The target is glucoamylase from Symbiodinium.

Target sequence: MAGAGQLQTTPGQQGQKDRRRPDREKYREAAANRQVRLHEAAWDECIRRELAAAEAARAQKVAAGRGDSYEFSVQYATSFGQELYMVGSCEELGSWTLSRKVHMAWTDGNIWRAKLKIPLERGVIEYKYIVAQEDNCQWESGYNHRVECCTGGATLADSWGQG

Starting nanobody, numbered sequentially along the chain: QVQLQESGGGVVGPGGSLRLACAFSGRGFSSYSMAWFRQTPGEERDFVAAILPLLGTISYGDFVEGRFTITRDNAKNTVNLQMNFLKPEDTADYYCAARLVTRGYVGEIYWGQGTQVTVSS

Folding the sequences together gives this model.
Amino acid sequence: MAGAGQLQTTPGQQGQKDRRRPDREKYREAAANRQVRLHEAAWDECIRRELAAAEAARAQKVAAGRGDSYEFSVQYATSFGQELYMVGSCEELGSWTLSRKVHMAWTDGNIWRAKLKIPLERGVIEYKYIVAQEDNCQWESGYNHRVECCTGGATLADSWGQG
Amino acid sequence: QVQLQESGGGVVGPGGSLRLACAFSGRGFSSYSMAWFRQTPGEERDFVAAILPLLGTISYGDFVEGRFTITRDNAKNTVNLQMNFLKPEDTADYYCAARLVTRGYVGEIYWGQGTQVTVSS
């Protein structure tokens, strides 16, 4: 809360009605805390709704895809604003095209996950992880990860840089 | 470290317009939800507008009634608030705020220093 001009319900006294007694300070603090939460609640609700809508849209896209289910995961600690993506050889992984990279979801423990349906006829797929922030992309170094497509799909726990 | 600096405040007559800007310093601007709040002396902050990073959802406080427009420019790391048809009750300090929003994490709020808007006849 520091840095927002006069924010916080400062003890600085105003030209309005004064409620700055010791006991009133306790009540004022409780009321201010409730009011701050109400103002943030509108923003929090917006955020909650957008996160839910984004997750539903991604899940719907995955469910509509053809093929067997593949879940990819990699542990990587990002800095603020960085997110992980995948790019790979098959169409479902963007055909090595950065504009078609697949967005991954962060989970506890800095484990990034992506779930895709990949048709068996893709055969062997290769892919890399990408850390991106705005226009800044950093490709995973080293060899490509490789997986042979199989009936039933796979759950793949990869290590960054260990393709 | 995220820092926010508002500008564009000033004095305008009723019915007038102002365009506020907020400059964002830090990494990852495009992953931040940006918001505007306003505060009059002795009152708590009121939510004015927010723009969300994942789907681009925009939300306004009820009092805005279509008069304000929030936009962002990810190339310039700025967010703007176009305020039209200003009324005396829009007089307040206007604060920019930023909050990291990713699919796995919602961060703490960073606040700007504020810019004063005064609507007087």
């Amino acid at each position: 809360m520091a840095g927002a001009g006069q924010l916080q319900t400062t003890p600085g006294q105003q030209g309005q009605k004064d409620r700055r007694r010791p006991d009133r300070e306790k009540y004022r603090e409780a009321a201010a805390n409730r009011q701050v939460r109400l103002h943030e609640a509108a923003w929090d609700e917006c955020i909650r709704r957008e996160l839910a809508a984004a997750e539903a849209a991604r899940a719907q896209k995955v469910a509509a895809g053809r093929g067997d289910s593949y879940e990819f995961s990699v542990q990587y600690a990002t800095s603020f604003g960085q997110e992980l993506y995948m790019v790979g050889s098959c169409e479902e992984l963007g055909s090595w095209t950065l504009s078609r990279k697949v967005h991954m979801a962060w989970t506890d423990g800095n484990i990034w996950r992506a779930k895709l349906k990949i048709p068996l006829e893709r055969g062997v797929i290769e892919y890399k992880y990408i850390v991106a922030q705005e226009d800044n992309c950093q490709w995973e170094s080293g060899y490509n990860h490789r997986v042979e497509c199989c009936t039933g799909g796979a759950t793949l726990a990869d290590s960054w840089g260990q393709g | 470290q995220v820092q926010l600096q508002e500008s564009g405040g000033g004095v305008v007559g009723p019915g007038g317009s102002l365009r506020l800007a907020c400059a964002f310093s830090g990494r990852g601007f495009s992953s931040y939800s940006m918001a505007w709040f306003r505060q009059t002396p002795g009152e708590e902050r009121d939510f004015v507008a927010a723009i969300l990073p994942l789907l681009g959802t925009i939300s306004y406080g009820d009092f805005v009634e279509g008069r304000f427009t929030i936009t962002r420019d990810n190339a310039k790391n700025t967010v703007n608030l176009q305020m039209n048809f200003l009324k005396p009750e829009d007089t307040a300090d206007y604060y920019c705020a930023a909050r990291l929003v990713t699919r796995g994490y919602v961060g703490e709020i960073y606040w700007g220093q504020g810019t004063q808007v005064t609507v007087s006849s």

All structures and binding effects described here are computed predictions rather than measurements.

## Step 1: L54V/L55K/L100I

In the binder's CDR2, L54 and L55 pack against target E50 and hydrogen-bond to it through their backbones, with L55 also reaching target A53 and A54. In CDR3, L100 rests on target F80. The variant scores below the starting design, which remains the incumbent. The model cannot place it reliably, so no new contacts can be assigned. Lost leucine packing may contribute, but the three substitutions cannot be separated.

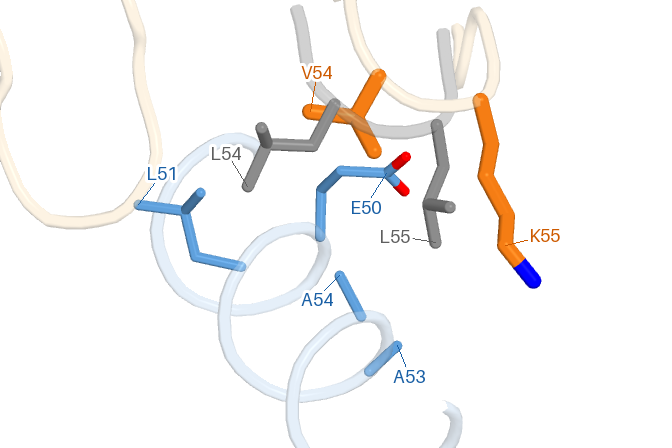
L54V and L55K beside target E50, L51, A53 and A54, with old side chains gray, new ones orange and target residues blue. Only one of the repeated predictions is pictured each time, with dashes for its possible hydrogen bonds; the text goes by what most predictions agree on, which may be fewer bonds.

## Step 2: A35T/A50P/L52I

Binder A35 in CDR1 and A50 in CDR2 both touch target W43, while L52 lies against target C46, I47 and E50. By the model, this variant is less likely to bind, and it is dropped. Its position on the target is uncertain. Threonine could crowd the tryptophan, or proline could distort the binder strand beside it.

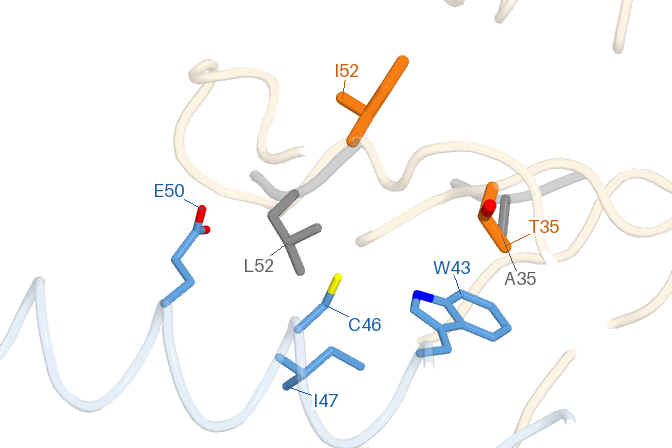
L52I and A35T, laid onto the incumbent's pose, with target W43, C46, I47 and E50.

## Step 3: G28Y/F29W

In CDR1, G28 only grazes target Q133 and E134, and the F29 backbone hydrogen-bonds to E134. The variant scores about level with the incumbent and is not kept. In a shifted pose, Y28 packs against and hydrogen-bonds to both target residues, while W29 preserves the backbone bond. The added contacts bring no evident benefit.

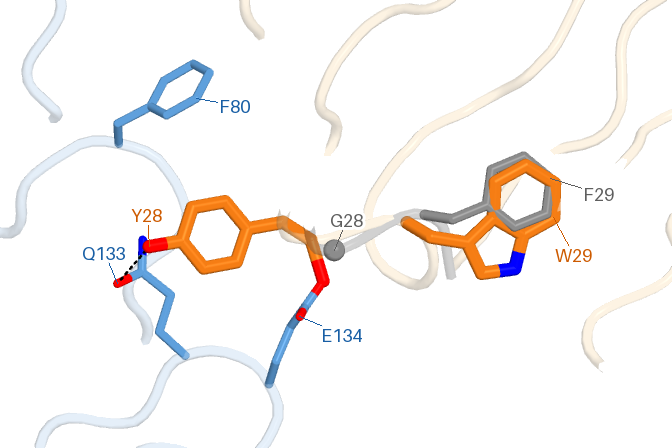
G28Y and F29W near target F80, Q133 and E134, with the old binder laid onto the new pose.

## Step 4: S59E/A97L/L100K

Binder S59 touches target C46, A97 at the base of CDR3 meets target W43, and L100 contacts target F80. The modelled interface deteriorates, so the incumbent stands. No dependable pose emerges. Leucine may be too bulky beside the tryptophan, though either new charge could also be responsible.

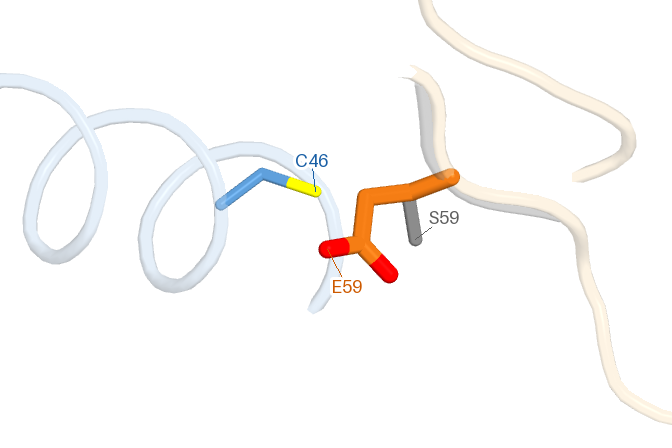
S59E, laid onto the incumbent's pose, beside target C46.

## Step 5: L100Y/G104F

These substitutions put aromatic rings into CDR3, where L100 touches target F80 and G104 brushes target W106. The predicted likelihood of binding is essentially unchanged, and neither is carried forward. The pose shifts and neither ring finds a steady partner, which may explain why the extra hydrophobic surface earns nothing.

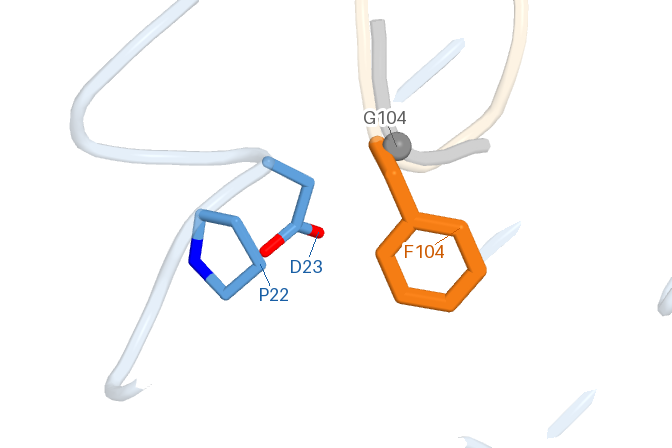
G104F with target P22 and D23, the old binder laid onto the new pose.

## Step 6: L55K/A98Y

Binder L55 covers target E50, A53 and A54, whereas A98 in CDR3 hardly reaches target W43. This pair scores below the incumbent and is discarded. The model settles on no clear placement. Both variants containing L55K have lost, consistent with a preference for leucine over a charged residue beside the target's alanines, but neither isolates that substitution.

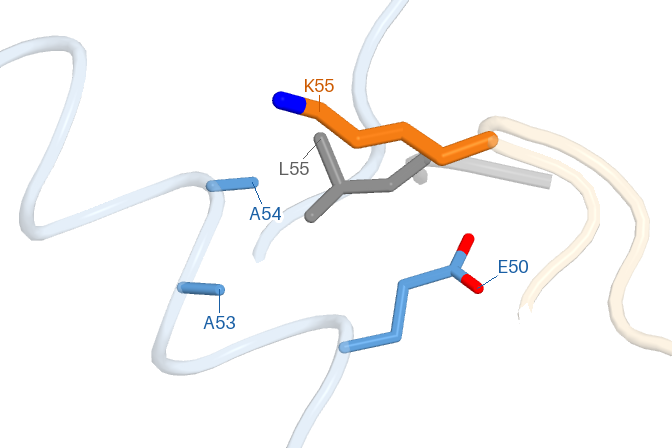
L55K beside target E50, A53 and A54.

## Step 7: L52G/P53N/T57S

Within CDR2, L52 lies against target C46, I47 and E50, P53 skims E50, and T57 hydrogen-bonds to E50 through both backbone and side chain. The modelled interface improves, and all three substitutions enter the incumbent.

G52 gives up nearly all the leucine's contact, but N53 adds a backbone hydrogen bond to target E50, and S57 keeps the threonine's bonds while packing against that glutamate. As the pose shifts, binder S33 reaches target I47 and binder R103 forms a salt bridge with target E55. A less bulky, more flexible loop may seat better on the helix, although no single substitution can take the credit.

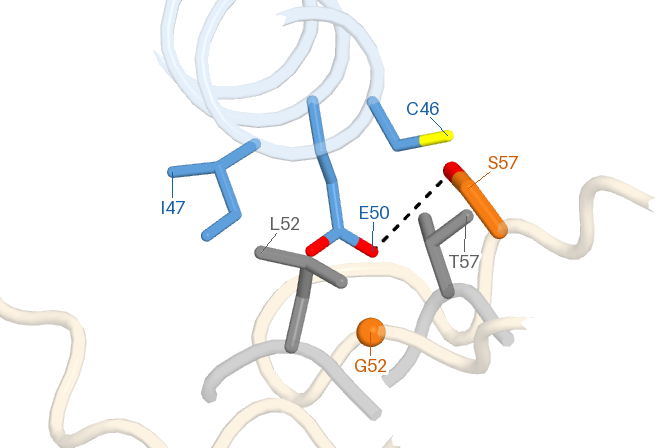
T57S and L52G with target C46, I47 and E50.

## Step 8: G104N

In the incumbent, G104 of CDR3 has no steady contact with the target. The variant is far more likely to bind, by the model, and becomes the incumbent.

N104 hydrogen-bonds to target E83 and to the backbones of target M104 and W106, and packs against E83, A105 and W106. Elsewhere, binder R27 gains a salt bridge with target D135. Asparagine's short amide can both donate and accept hydrogen bonds, which probably lets it satisfy polar groups that neither glycine nor the phenylalanine of step 5 engages.

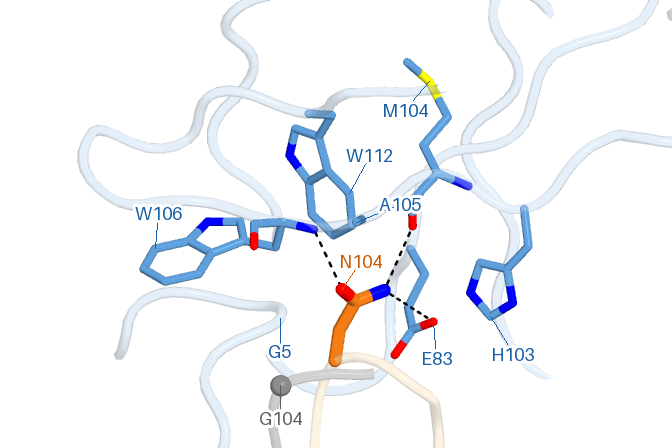
G104N among target E83, H103, M104, A105 and W106.

## Step 9: A97L/Y105F

In CDR3, A97 contacts target W43 and Y105 leans on target F80. The result scores far below the incumbent and is set aside. L97 still touches the tryptophan, but the pose moves, F105 meets target Q8 instead, and binder N104 loses its packing with target A105. A97L also appears in the loss at step 4, so crowding is plausible, but removal of the tyrosine hydroxyl may matter too.

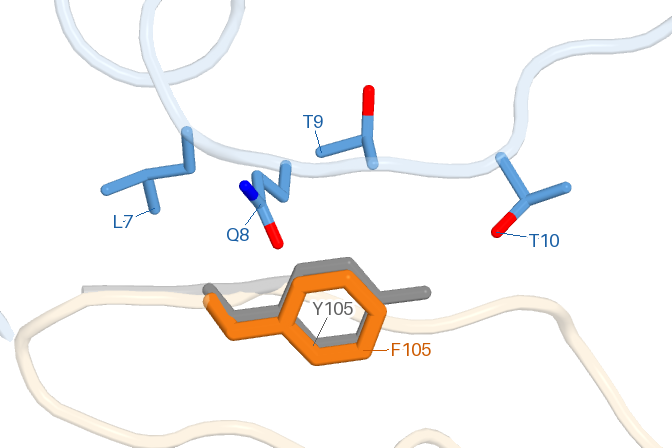
Y105F near target L7, Q8, T9 and T10, with the old binder laid onto the new pose.

## Step 10: R103Y

Binder R103 forms a salt bridge with target E55, hydrogen-bonds to the backbone of target H103, and packs along target H103, M104, A105 and the like-charged R58. With tyrosine here, the modelled interface deteriorates, so arginine stays.

Y103 packs only against target A54, E55 and R58. The shifted pose also breaks the links from binder R27 to target D135 and binder T102's hydrogen bond to target E83. Arginine's reach and charge seem to tie the target's helix to its neighbouring loop, outweighing any repulsion from R58.

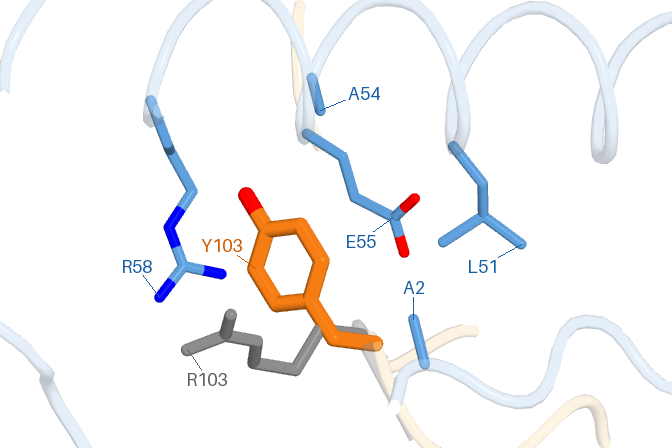
R103Y near target L51, A54, E55 and R58, with the old binder laid onto the new pose.

## Step 11: L100I/I109L

Binder L100 now lacks a steady target partner, while I109, later in CDR3, sits against target E40 and W43. The pair scores above the incumbent and is carried forward.

I100 likewise makes no lasting contact, and L109 touches the same residues as before. Binder R99 gains packing with target I47, R103 with target E55 and R27 with target D135, while packing from binder R27 to target E134 and F37 to target E40 is lost. Altered branching may adjust the loop's shape, but the substituted residues' own contacts do not explain the gain.

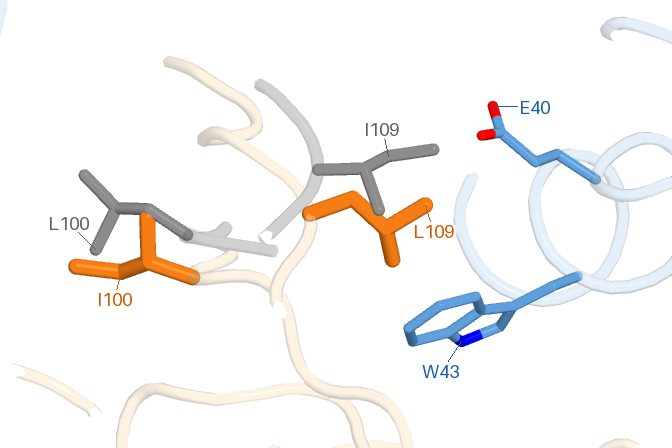
I109L and L100I with target E40 and W43.

## Step 12: R27Y/G52D/A98G

R27 in CDR1 makes the salt bridge to target D135, while binder G52 and A98 lightly touch target E50 and W43, respectively. The model finds this variant much less likely to bind, and the incumbent holds. Y27 scarcely reaches the target, D52 presses against target C46 and E50, and the pose shifts, breaking binder R103's salt bridge. Repulsion between D52 and target E50, together with the lost charge pairs, is a likely cause.

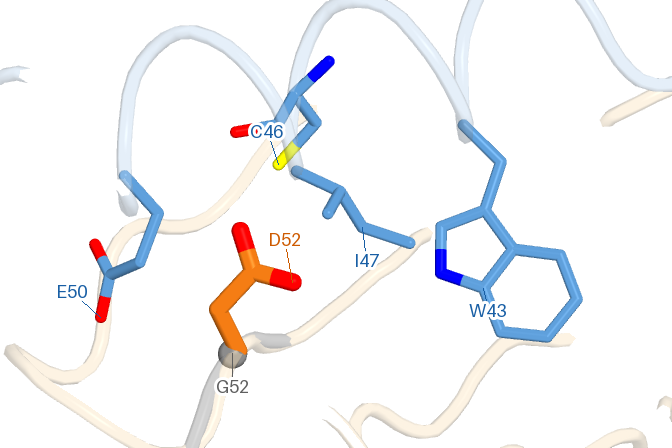
G52D near target W43, C46, I47 and E50, with the old binder laid onto the new pose.

## Step 13: R27P/R99I

Both binder arginines form salt bridges, R27 with target D135 and R99 with target D44, and R99 also lies along target W43 and I47. The modelled interface deteriorates sharply, and both arginines are retained. The variant has no reliable pose. Removing the partners of two acidic residues probably hurts, though proline could also distort CDR1.

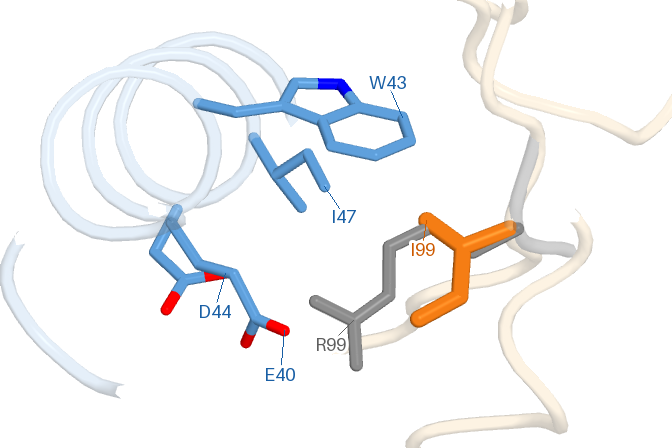
R99I, laid onto the incumbent's pose, with target E40, W43, D44 and I47.

## Step 14: N53Y

In this incumbent, N53 of CDR2 makes only marginal contact with target E50. The substitution scores far below the incumbent and is rejected. No trustworthy placement results, and so slight a contact does not explain the loss. The large ring may disrupt the turn that presents the binder's backbone to E50.

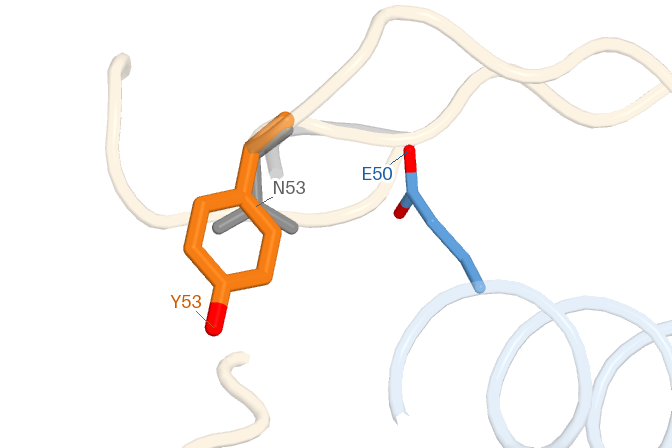
N53Y, laid onto the incumbent's pose, beside target E50.

## Step 15: L54E/S57M

Binder L54 packs against target E50, L51 and A54. Both L54 and S57 bond to E50 through their backbones, and S57 adds a bond from its hydroxyl. Binding becomes far less likely by the model, leaving the incumbent in place. The pose is unresolved, but chemistry suggests two costs: glutamate brings a negative charge close to target E50, and methionine cannot replace the hydroxyl's hydrogen bond.

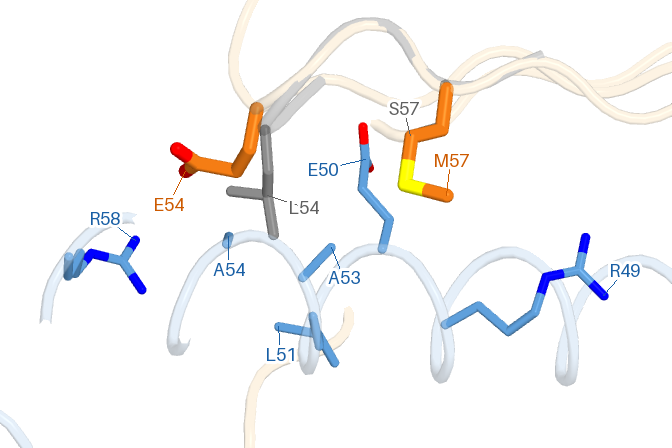
L54E and S57M, laid onto the incumbent's pose, with target R49, E50, L51, A53 and A54.

## Step 16: G52A/L55H/A98G

Binder G52 grazes target E50, L55 covers target E50, A53 and A54, and A98 just reaches target W43. The combination scores far below the incumbent and is not adopted. The model cannot position it with confidence. Histidine may suit the alanine patch poorly, as suspected for lysine, but a methyl at position 52 or added flexibility at 98 could also unsettle the loops.

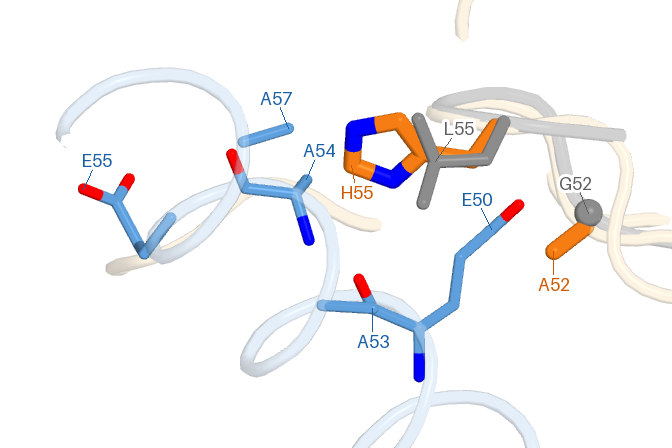
L55H and G52A, laid onto the incumbent's pose, with target E50, A53, A54 and E55.

## Step 17: N104S/Y105R

Binder N104 hydrogen-bonds to target E83 and H103 and to the backbones of M104 and W106. Its neighbour Y105 rests on target F80, G81 and E83. The modelled interface deteriorates greatly, and the incumbent is unchanged.

S104 holds only target W106, while R105 turns to target T78, Q82 and W106. The pose shifts and binder R27 loses its salt bridge. Serine is probably too short to reproduce the amide's network, although the arginine's share of the loss is unknown.

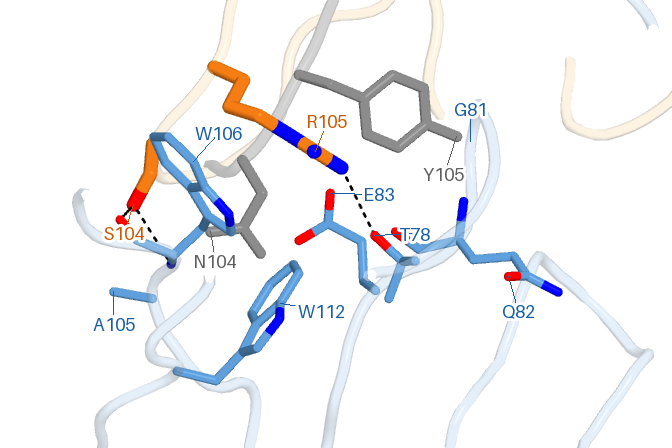
N104S and Y105R among target T78, G81, Q82, E83, A105 and W106.

## Step 18: R27H/N104R

Binder R27 pairs with target D135, and N104 links target E83 to the stretch from H103 to W106. By the model, the variant is much less likely to bind, and it is dropped. No pose is convincing. Arginine may be too long for the asparagine's site, and a mostly neutral histidine would be a poor salt-bridge partner.

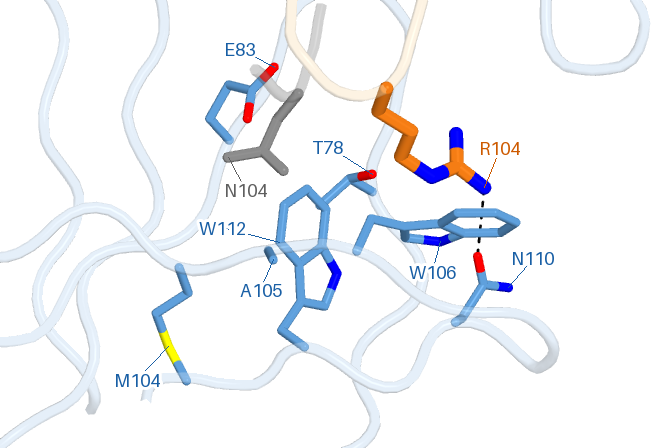
N104R among target E83, M104, A105, W106 and W112.

## The resulting design

The best design is the incumbent from step 11, carrying L52G/P53N/T57S/L100I/G104N/I109L. It scores far above the starting nanobody, and its interface is predicted with confidence.

Final sequence: QVQLQESGGGVVGPGGSLRLACAFSGRGFSSYSMAWFRQTPGEERDFVAAIGNLLGSISYGDFVEGRFTITRDNAKNTVNLQMNFLKPEDTADYYCAARIVTRNYVGELYWGQGTQVTVSS

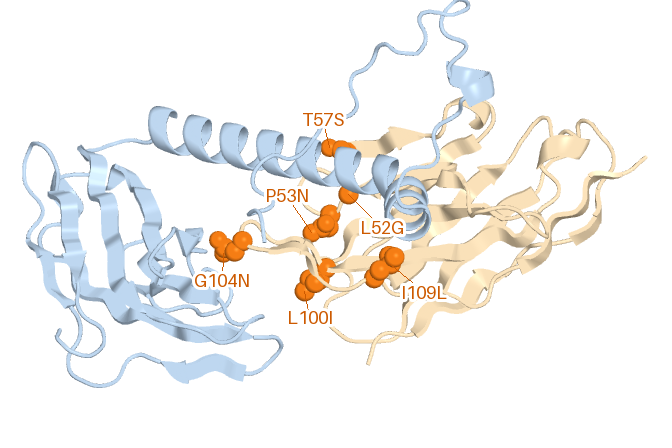
The whole final complex, with the target pale blue, the binder pale orange and side chains that differ from the start as orange spheres.

## What the predictions favor

The predictions favor a binder that grips the target helix at W43 and E50. Around W43, that means small binder residues at S33, A35 and A97, framework aromatics at F37 and F47, and an aliphatic side chain at L109. Target E50 takes hydrogen bonds from the CDR2 backbone at positions 54 to 57 and from the S57 hydroxyl, while binder L54 and L55 cover the adjacent nonpolar surface. Binder G52, N53 and S57 are supported as a group, as are I100 and L109.

The clearest single gain is a short amide at binder position 104, bonding to target E83 and nearby backbone. Arginine is preferred to tyrosine at binder position 103, opposite target E55. Binder R99 and R27 pair with target D44 and D135, and Y105 covers target F80, G81 and E83, though these three are tested only in combinations.

The predictions argue against a large aromatic at binder position 53. More tentatively, because the substitutions come in groups, they disfavor acidic CDR2 residues near target E50, lysine or histidine at binder position 55, extra bulk at 97, replacing A98 or N104, and removing the salt-bridging arginines. The aromatics tried at binder positions 28, 29, 100 and 104 offer no predicted advantage.